# Antibody replacements against nucleoid-associated protein Rru_A3472

Target sequence: MKNIGQMLKQAQQLQTRMAEVQEELKAMDVSGQSAAGMCVVTLDGKGGVRSIKIDPSLVDPKETEVMEDLIVAAFNDAKAKVDEMVKEKMSELTGGLKLPPGMSLPF

Starting antibody Fv, with each chain numbered sequentially: VH: QVQLVQSGAEVKKTGSSVKVSCKASGYNFDIHRMHWVRQAPGQALEWMGHFYIVVDITKYNDKFKGRVTLTVDRSMSTAYMELSSLRSEDTAMYYCKTKLNLIDYWGQGTMVTVSS VL: DIVMTQSPDSLAVSLGERATINCKSSQSLFNSSFNINLLTWYQQKPGQPPKLLIYWASTRASGVPDRFSGSGSGTDFTLTISSLQAEDVAVYYCQNKYDGIWTFGQGTKVEIK

Folding the sequences together gives this model.
């Protein structure tokens, strides 16, 4: 059975690991696409925008609303992938915390 | 929550004008297009034009031959459609419509009835 | 101007059966710059504004049940309701977007047989 001192150490390790996960997320590149890859949006794991790549054939001044819609679709695709990766990272983080039977966190 | 609320029904005589309002809420009105579409009773939908608010550009359906004027009041988040030189065939339900994140939002419609 | 022609004008289908609506355009709706077909499907119930179903010929809008599907390319397009439900009774419109201008088909009324 773990004592209260070990529980506090585990809580401190969780805080440290959360900070590490945040930095790992910022370092990720996650891409979404539309128009069969002619529009590609890359986000980091925090949702920050890294790049947008647009095939020159997508540039049509008479159809700006369609261009905008395709860019939105690529962002939505990238965002969905980011959300899934963030869920997985958070599940791994919380799955590392184990409590002895009959004990709960002190707060 | 995105909402478009239009002005009430209008009864007009031929040769007059009508101005329909569309008050927007729940989103950034200034950066989106507002489209206007009408539908005569029992008829197909007909696109009238749009106002791209942030760049202050309008585009009209040429079939109205300059009778349509689209304007906005940014301080009131309200779009306006004015149709002049009314004819009996202009009797229709008039809709405002916008799009955010690939989702359509429509006003409830404004019935305009034109009689001699 | 592009002419949009739907067939049939009306359609009666038993509950749970397949409904198929065709739309033909006078010009190709394939936009090679975007590599998409600029064809949209709307559903309209009496007394309501139109509801977006399908855009870019085959992409289902958010919240639209997967029994609705769109297919086709160029000038010939199809809306399919794989298993008709009572709430699907409506008029269906195809719509093009060509050179920034919108044109609608005449509509297809779908009823329960």
């Amino acid at each position: 059975m773990k004592n209260i001192g070990q529980m506090l150490k585990q809580a401190q390790q969780l805080q440290t690991r959360m900070a590490e996960v945040q930095e790992e997320l910022k370092a990720m590149d996650v891409s979404g696409q539309s128009a069969a890859g002619m529009c590609v949006v890359t986000l980091d794991g925090k949702g920050g925008v890294r790049s947008i790549k647009i095939d020159p054939s997508l540039v049509d001044p008479k159809e700006t609303e369609v261009m905008e819609d395709l860019i939105v679709a690529a962002f939505n695709d990238a965002k969905a992938k980011v959300d899934e990766m963030v869920k997985e990272k958070m599940s791994e983080l919380t799955g590392g915390l184990k409590l002895p039977p009959g004990m709960s966190l002190p707060f | 929550q995105v909402q478009l609320v239009q002005s009430g029904a209008e009864v007009k005589k031929t040769g007059s004008s009508v101005k329909v309002s569309c008050k927007a809420s729940g989103y950034n009105f200034d950066i989106h297009r507002m489209h206007w579409v009408r539908q005569a009773p029992g008829q197909a939908l007909e696109w009238m034009g749009h106002f791209y608010i942030v760049v202050d550009i309008t585009k009209y359906n040429d079939k109205f031959k300059g009778r349509v004027t689209l304007t906005v009041d940014r301080s009131m988040s309200t779009a306006y459609m004015e149709l002049s030189s009314l004819r009996s065939e202009d009797t229709a339900m008039y809709y405002c419509k916008t799009k955010l994140n690939l989702i359509d939002y429509w006003g409830q419609g404004t019935m305009v009835t034109v009689s001699s | 101007d592009i002419v949009m022609t739907q067939s049939p004008d009306s359609l009666a289908v038993s509950l749970g059966e397949r409904a198929t609506i065709n739309c033909k355009s006078s010009q190709s709706l394939f936009n090679s710059s975007f590599n998409i077909n600029l064809l949209t499907w709307y559903q309209q119930k009496p007394g309501q504004p139109p509801k977006l179903l399908i855009y870019w010929a085959s992409t289902r809008a958010s919240g639209v049940p997967d029994r609705f599907s769109g297919s086709g390319s160029g000038t010939d397009f199809t809306l399919t309701i794989s298993s008709l439900q009572a709430e699907d009774v409506a008029v269906y419109y195809c719509q093009n977007k060509y050179d920034g201008i919108w044109t609608f088909g005449q509509g297809t009324k779908v009823e329960i047989k």

All structures and binding effects here come from computation, and none is an experimental finding.

## Heavy R33→L

What happens when heavy R33→L puts leucine in CDR-H1? The result is a large predicted loss, so the starting sequence remains the parent.

Arginine hydrogen-bonds to target T64, rests against E65 and forms a salt bridge with E68. The mutant cannot be placed reliably on the target. Leucine offers no polar group to this acidic patch, which may explain the loss.

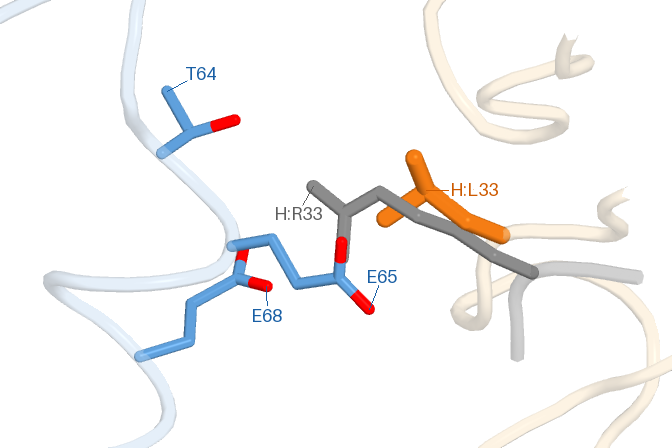
Heavy R33→L beside target T64, E65 and E68, with the old side chain gray, the new one orange and target residues blue. The close-ups each come from a single predicted structure, whose polar contacts are dashed; the description keeps to bonds found in a majority of the models.

## Heavy R33→K, light F34→S and light L38→P

How does a mutant with heavy R33→K, light F34→S and light L38→P fare? It suffers a large predicted loss and is set aside.

No dependable binding arrangement emerges. Lysine retains arginine's charge, but the CDR-L1 replacements remove light F34, which lies across target L58, D60, E63, V66, M67 and L70, and light L38, which meets target V66. Proline could also distort the loop. These effects cannot be separated.

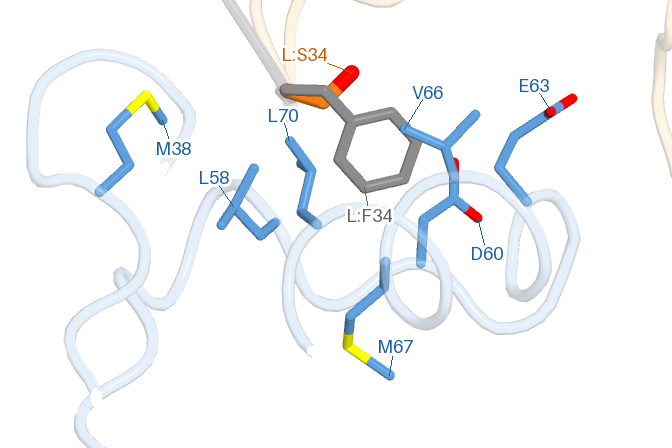
Light F34→S with target L58, V66, M67, L70 and their neighbours.

## Light F34→A

What does light F34→A do alone? Predicted binding is essentially unchanged, and the parent sequence stays.

Alanine only grazes target A35, L58 and L70. Hydrogen bonds from heavy H35 and the backbones of light S33 and D99 also disappear. The contacts do not explain why this costs so little, but the broad phenylalanine footprint appears dispensable.

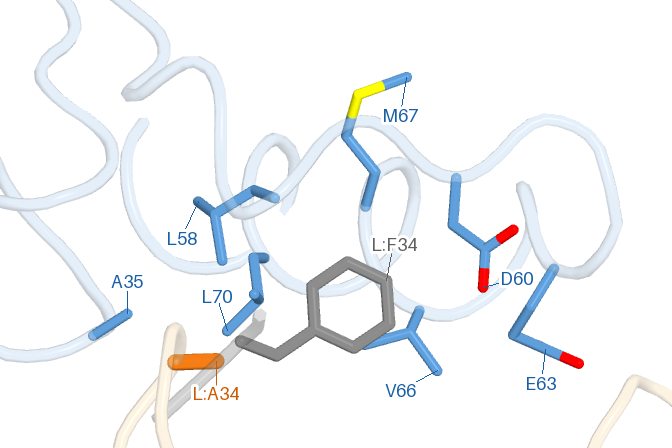
Light F34→A near target A35, L58, V66 and L70.

## Light N31→Y, F34→A and D99→N

What follows from combining light N31→Y, F34→A and D99→N? A predicted gain makes this mutant the parent sequence.

In CDR-L1, light N31 only brushes target E63, whereas tyrosine lies against E63 and V66 and hydrogen-bonds to D60. Light A34 again contributes little contact. In CDR-L3, light N99 preserves a backbone hydrogen bond to target E63 while removing a negative charge beside it. Heavy H35 loses its bond to target E65. Tyrosine is a plausible contributor, though this mutant does not isolate it.

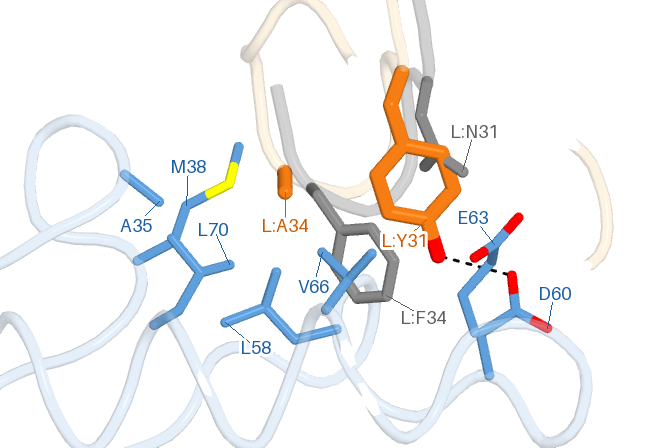
Light F34→A and N31→Y among target L58, D60, E63, V66 and L70.

## Heavy R33→W

How does the interface respond to heavy R33→W? There is a predicted gain, and tryptophan is carried forward.

Arginine's salt bridge to target E68 becomes a hydrogen bond, and the rings lie against target T64 and E65. Heavy H35 recovers its bond to target E65, while light Y31 and K97 add contact with target D60 and E63, respectively. Tryptophan and arginine can both donate hydrogen bonds and leucine cannot, suggesting that a large donor matters more here than charge.

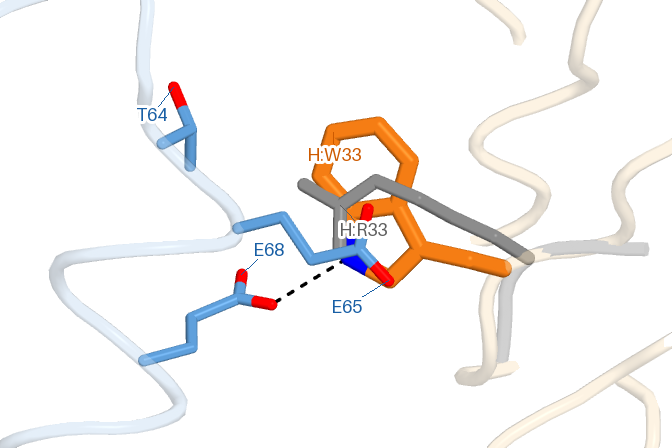
Heavy R33→W with target T64, E65 and E68.

## Light N35→G

What is the effect of light N35→G in CDR-L1? The prediction hardly moves, so asparagine stays.

Both residues make only glancing contact with target M38, so there is probably little interaction to lose.

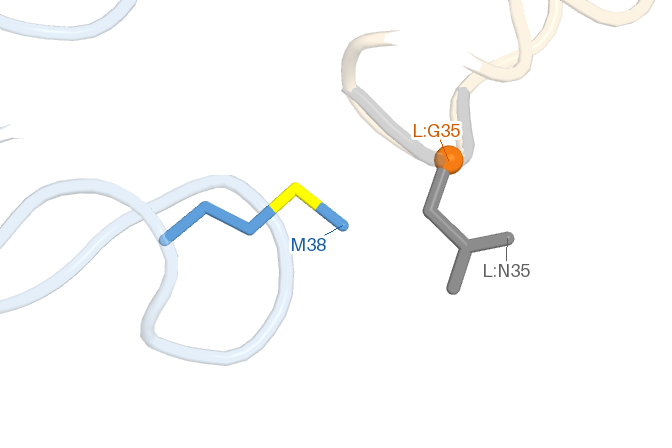
Light N35→G near target M38.

## Light N99→D

What happens when light N99→D restores aspartate? No appreciable change is predicted, and the parent sequence keeps asparagine.

Either residue touches target K62 and bonds to E63 through its backbone. Aspartate's charge near target E63 seems tolerated, perhaps because that bond does not depend on the side chain.

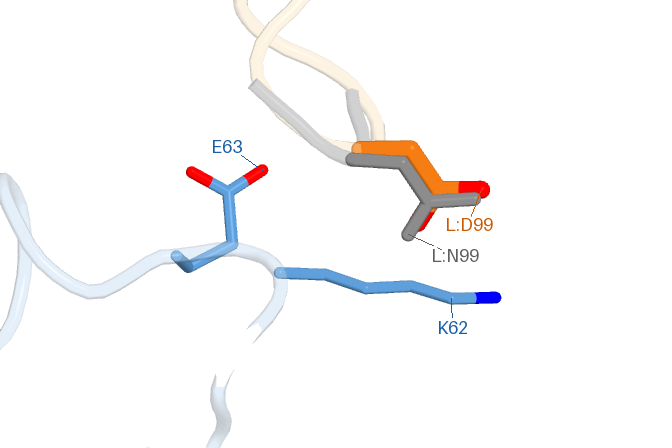
Light N99→D beside target K62 and E63.

## Heavy W33→Y, heavy L102→G and light Y31→N

What comes of heavy W33→Y, heavy L102→G and light Y31→N together? They bring a large predicted loss and are dropped.

The mutant has no trustworthy modelled placement. Glycine removes the CDR-H3 side chain that covers target D69, V72 and A73. Asparagine removes the light-chain ring beside target D60, E63 and V66, and tyrosine alters the heavy-chain group facing target E68. Any of these could contribute.

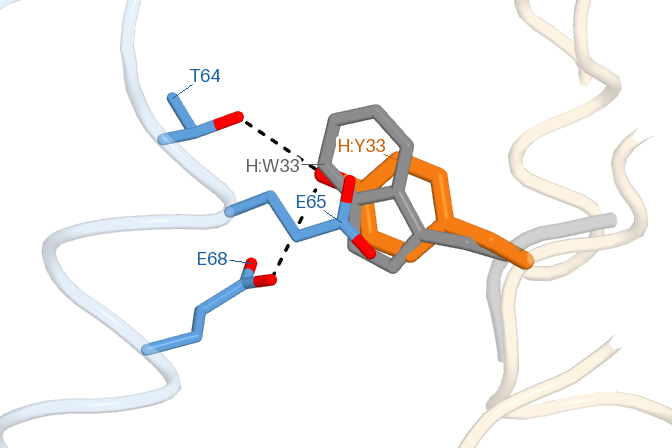
Heavy W33→Y with target T64, E65 and E68.

## Light W56→K

How does light W56→K in CDR-L2 affect the design? This single replacement causes a large predicted loss, so tryptophan remains.

Its rings cover target D69, L70 and A73, whereas lysine scarcely reaches L70 and forms no salt bridge with D69. Light I36 also loses contact with target L70, and light K97 and G100 lose theirs with target E63. Despite the nearby acid, this helical surface seems to favor broad nonpolar coverage over positive charge.

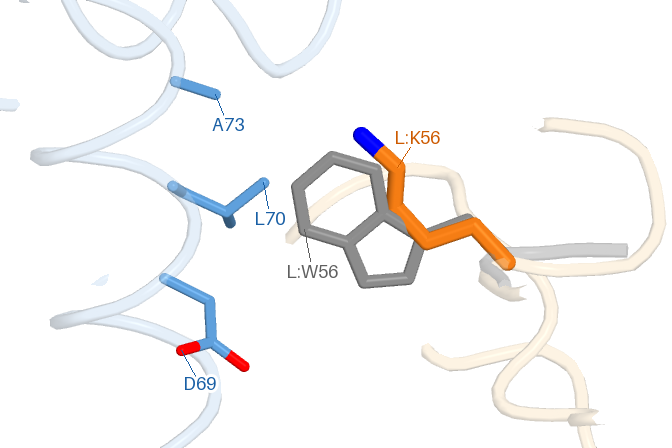
Light W56→K facing target D69, L70 and A73.

## Heavy I57→E, light L29→A and light Y98→L

Where do heavy I57→E, light L29→A and light Y98→L lead? They yield a predicted gain, and all three enter the parent sequence.

Heavy 57 in CDR-H2 and light 29 in CDR-L1 have no persistent target contact before or after. Light 98 in CDR-L3 only skims target E63 with either side chain. Light K97 even loses its salt bridge to target E65 and its contact with E63, and light N99 leaves target K62. The contacts do not account for the gain.

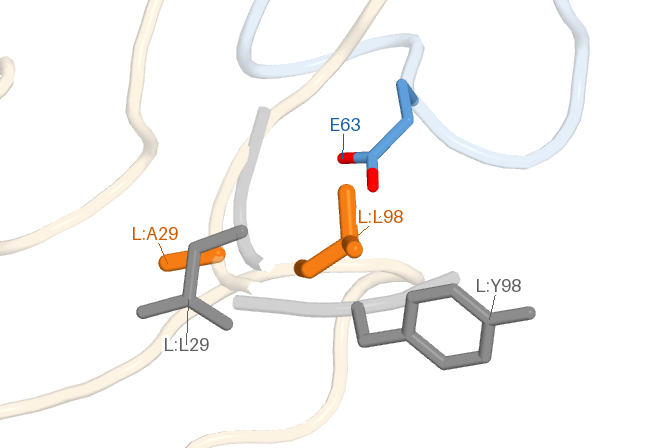
Light Y98→L and L29→A, shown with target E63.

## Heavy Y52→R, light L38→V and light W56→Y

How do heavy Y52→R, light L38→V and light W56→Y perform together? The outcome is a predicted loss, and none is kept.

In CDR-H2, arginine still meets target T64 and exchanges tyrosine's hydrogen bond to E68 for a salt bridge. Valine retains contact with target V66. Light Y56 touches and hydrogen-bonds to target D69 but gives up L70 and A73, and light I36 also loses target L70. Reduced nonpolar coverage may outweigh the new polar interactions.

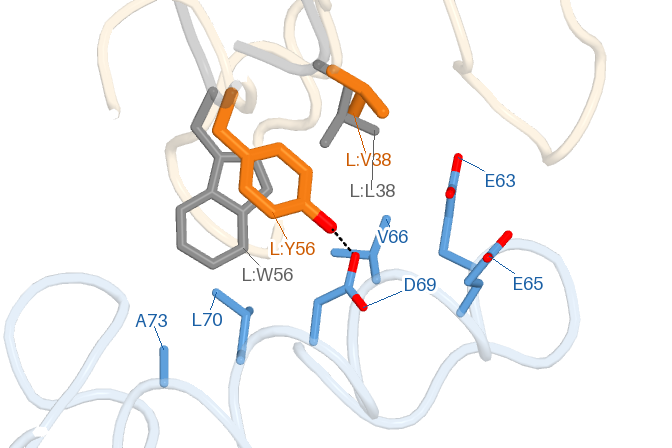
Light W56→Y and L38→V near target V66, D69, L70 and A73.

## Heavy Y52→W, light S33→E and light A34→K

What results from heavy Y52→W, light S33→E and light A34→K? A predicted loss leaves the parent sequence in place.

Tryptophan keeps contact with target T64 but lacks tyrosine's bond to E68. Light E33 rests on target S57 without the earlier backbone bond, and light K34 finds no steady partner. Light Y31 shifts its hydrogen bond from target D60 to the L58 backbone, while light S32 bonds to target S57. The new bonds may not compensate for those lost to the acids.

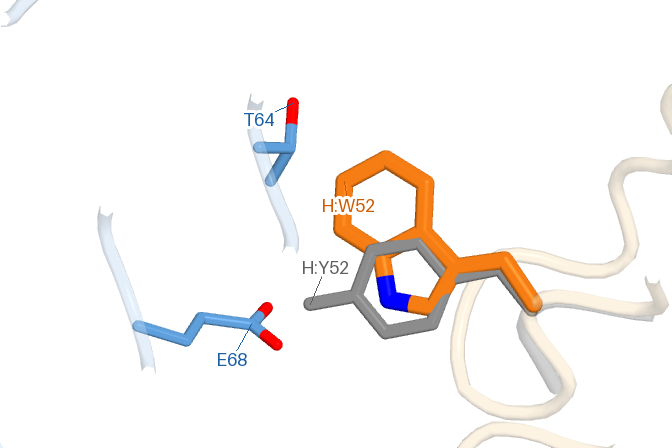
Heavy Y52→W beside target T64 and E68.

## Heavy W33→R, heavy K99→N and light W56→Y

How does the design respond to heavy W33→R, heavy K99→N and light W56→Y? The predicted loss is large, and the mutant is discarded.

Arginine resumes its original contacts. In CDR-H3, however, heavy K99 forms salt bridges with target E65 and D69, which the shorter, neutral asparagine hardly reaches. Light Y56 retains only target L70. Heavy H35, Y52 and L102 each lose a contact too. The missing salt bridges are a likely factor, though not an isolated one.

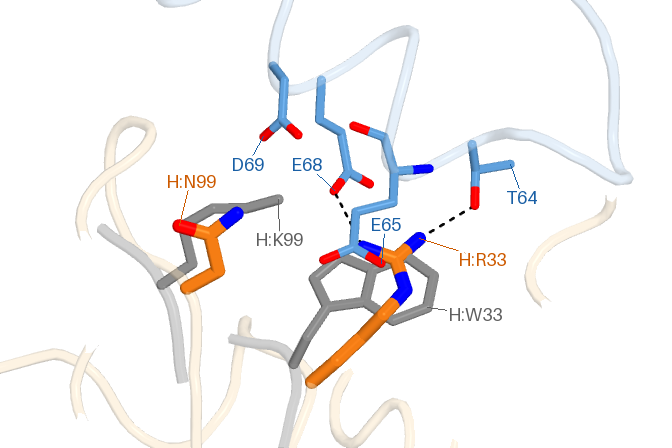
Heavy W33→R and K99→N with target T64, E65, E68 and D69.

## Heavy W33→R, light Y31→S and light N99→D

What about heavy W33→R with light Y31→S and N99→D? This combination gives a predicted loss and is not retained.

Arginine again pairs with target E68, but serine keeps none of tyrosine's contacts with target D60, E63 and V66. Aspartate loses the backbone bond to target E63. Heavy H35 and Y52 lose contacts, while light I36 gains one with target A35. Since light N99→D alone was neutral in an earlier parent, the two aromatic losses are likelier causes.

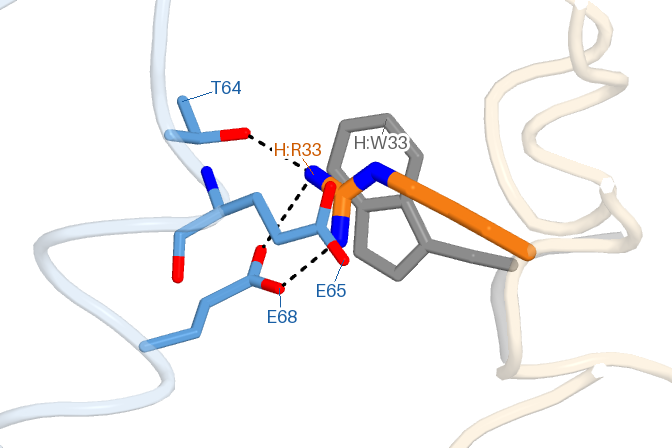
Heavy W33→R near target T64, E65 and E68.

## Heavy W33→F, K99→V and L102→V

What do heavy W33→F, K99→V and L102→V do jointly? A large predicted loss follows, so the parent sequence stands.

Phenylalanine touches only target E65 and cannot hydrogen-bond to E68. Heavy V99 forfeits both salt bridges, and heavy V102 keeps target D69 but loses V72 and A73, although heavy N101 picks up target V72. Smaller nonpolar side chains probably leave the acids without partners and the helix less covered.

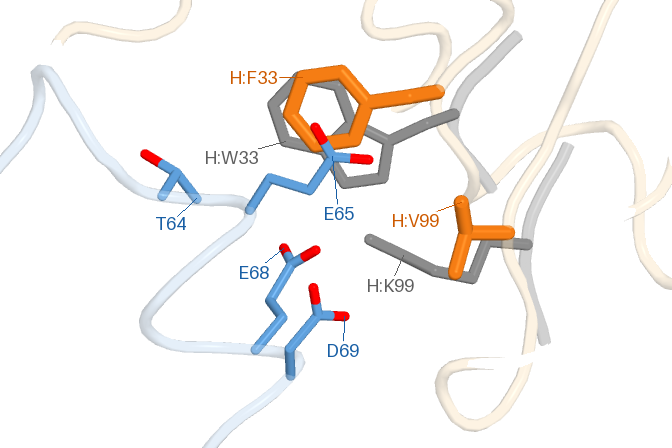
Heavy W33→F and K99→V facing target T64, E65, E68 and D69.

## Light Y31→H

How does light Y31→H compare with the parent sequence? It shows a predicted loss, so tyrosine is retained.

Histidine still lies against target E63 and V66 but makes no hydrogen bond to D60. Light S33 changes how it bonds to target S57, and light I36 loses target L70. Tyrosine's longer reach to target D60 appears to matter beyond simply supplying a ring.

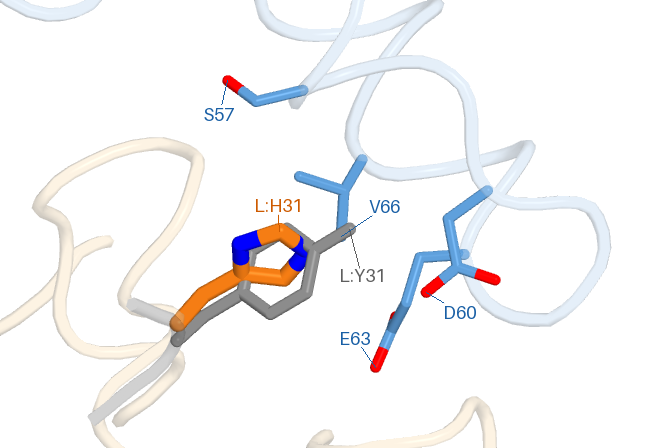
Light Y31→H with target S57, D60, E63 and V66.

## Heavy H35→Y

What does heavy H35→Y change in CDR-H1? The predicted outcome is about level, and histidine stays.

Both side chains hydrogen-bond to target E65, suggesting that either donor serves.

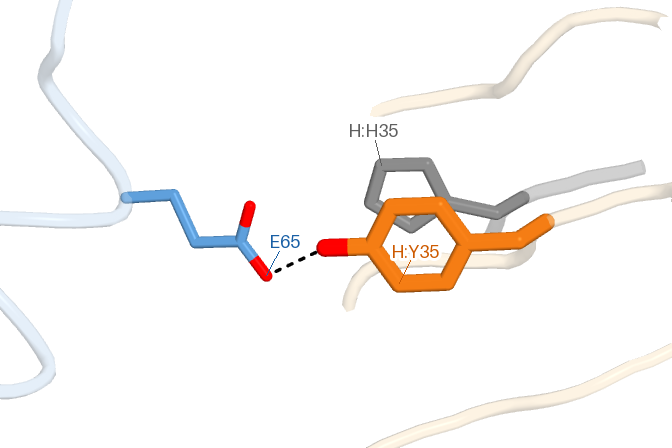
Heavy H35→Y beside target E65.

## The resulting design and what the predictions favor

The best design carries heavy R33→W and I57→E with light L29→A, N31→Y, F34→A, Y98→L and D99→N. It shows a large predicted gain over the start, with moderate confidence in its modelled interface.

Final sequence: VH: QVQLVQSGAEVKKTGSSVKVSCKASGYNFDIHWMHWVRQAPGQALEWMGHFYIVVDETKYNDKFKGRVTLTVDRSMSTAYMELSSLRSEDTAMYYCKTKLNLIDYWGQGTMVTVSS VL: DIVMTQSPDSLAVSLGERATINCKSSQSAFYSSANINLLTWYQQKPGQPPKLLIYWASTRASGVPDRFSGSGSGTDFTLTISSLQAEDVAVYYCQNKLNGIWTFGQGTKVEIK

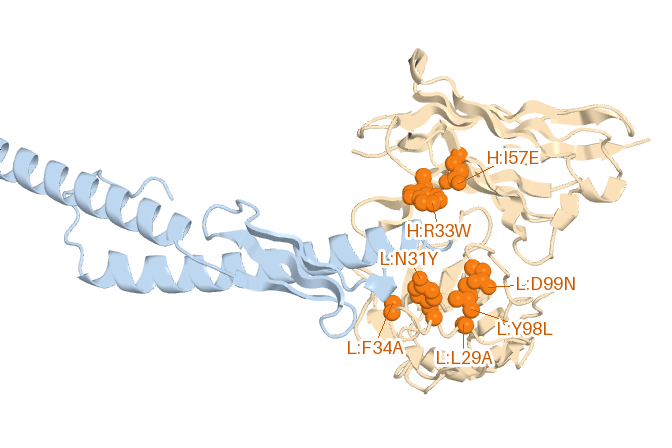
The whole final complex, with the target pale blue, the binder pale orange and side chains that differ from the start as orange spheres.

The predictions favor large side chains that both cover this acidic, largely helical site and donate hydrogen bonds to it: heavy W33 and Y52 at target T64 and E68, and light Y31 at target D60, E63 and V66. Target E65 accepts either histidine or tyrosine at heavy 35. Light W56 supplies broad coverage of target D69, L70 and A73. Heavy K99 offers positive charge to target E65 and D69, and heavy L102 offers nonpolar bulk to target V72 and A73, though both are tested only in combinations.

Light 34, 35 and 99 appear more forgiving. The predictions argue against purely nonpolar residues at heavy 33, shorter side chains at light 31, and trading the broad rings of light W56 for charge merely because the target is acidic.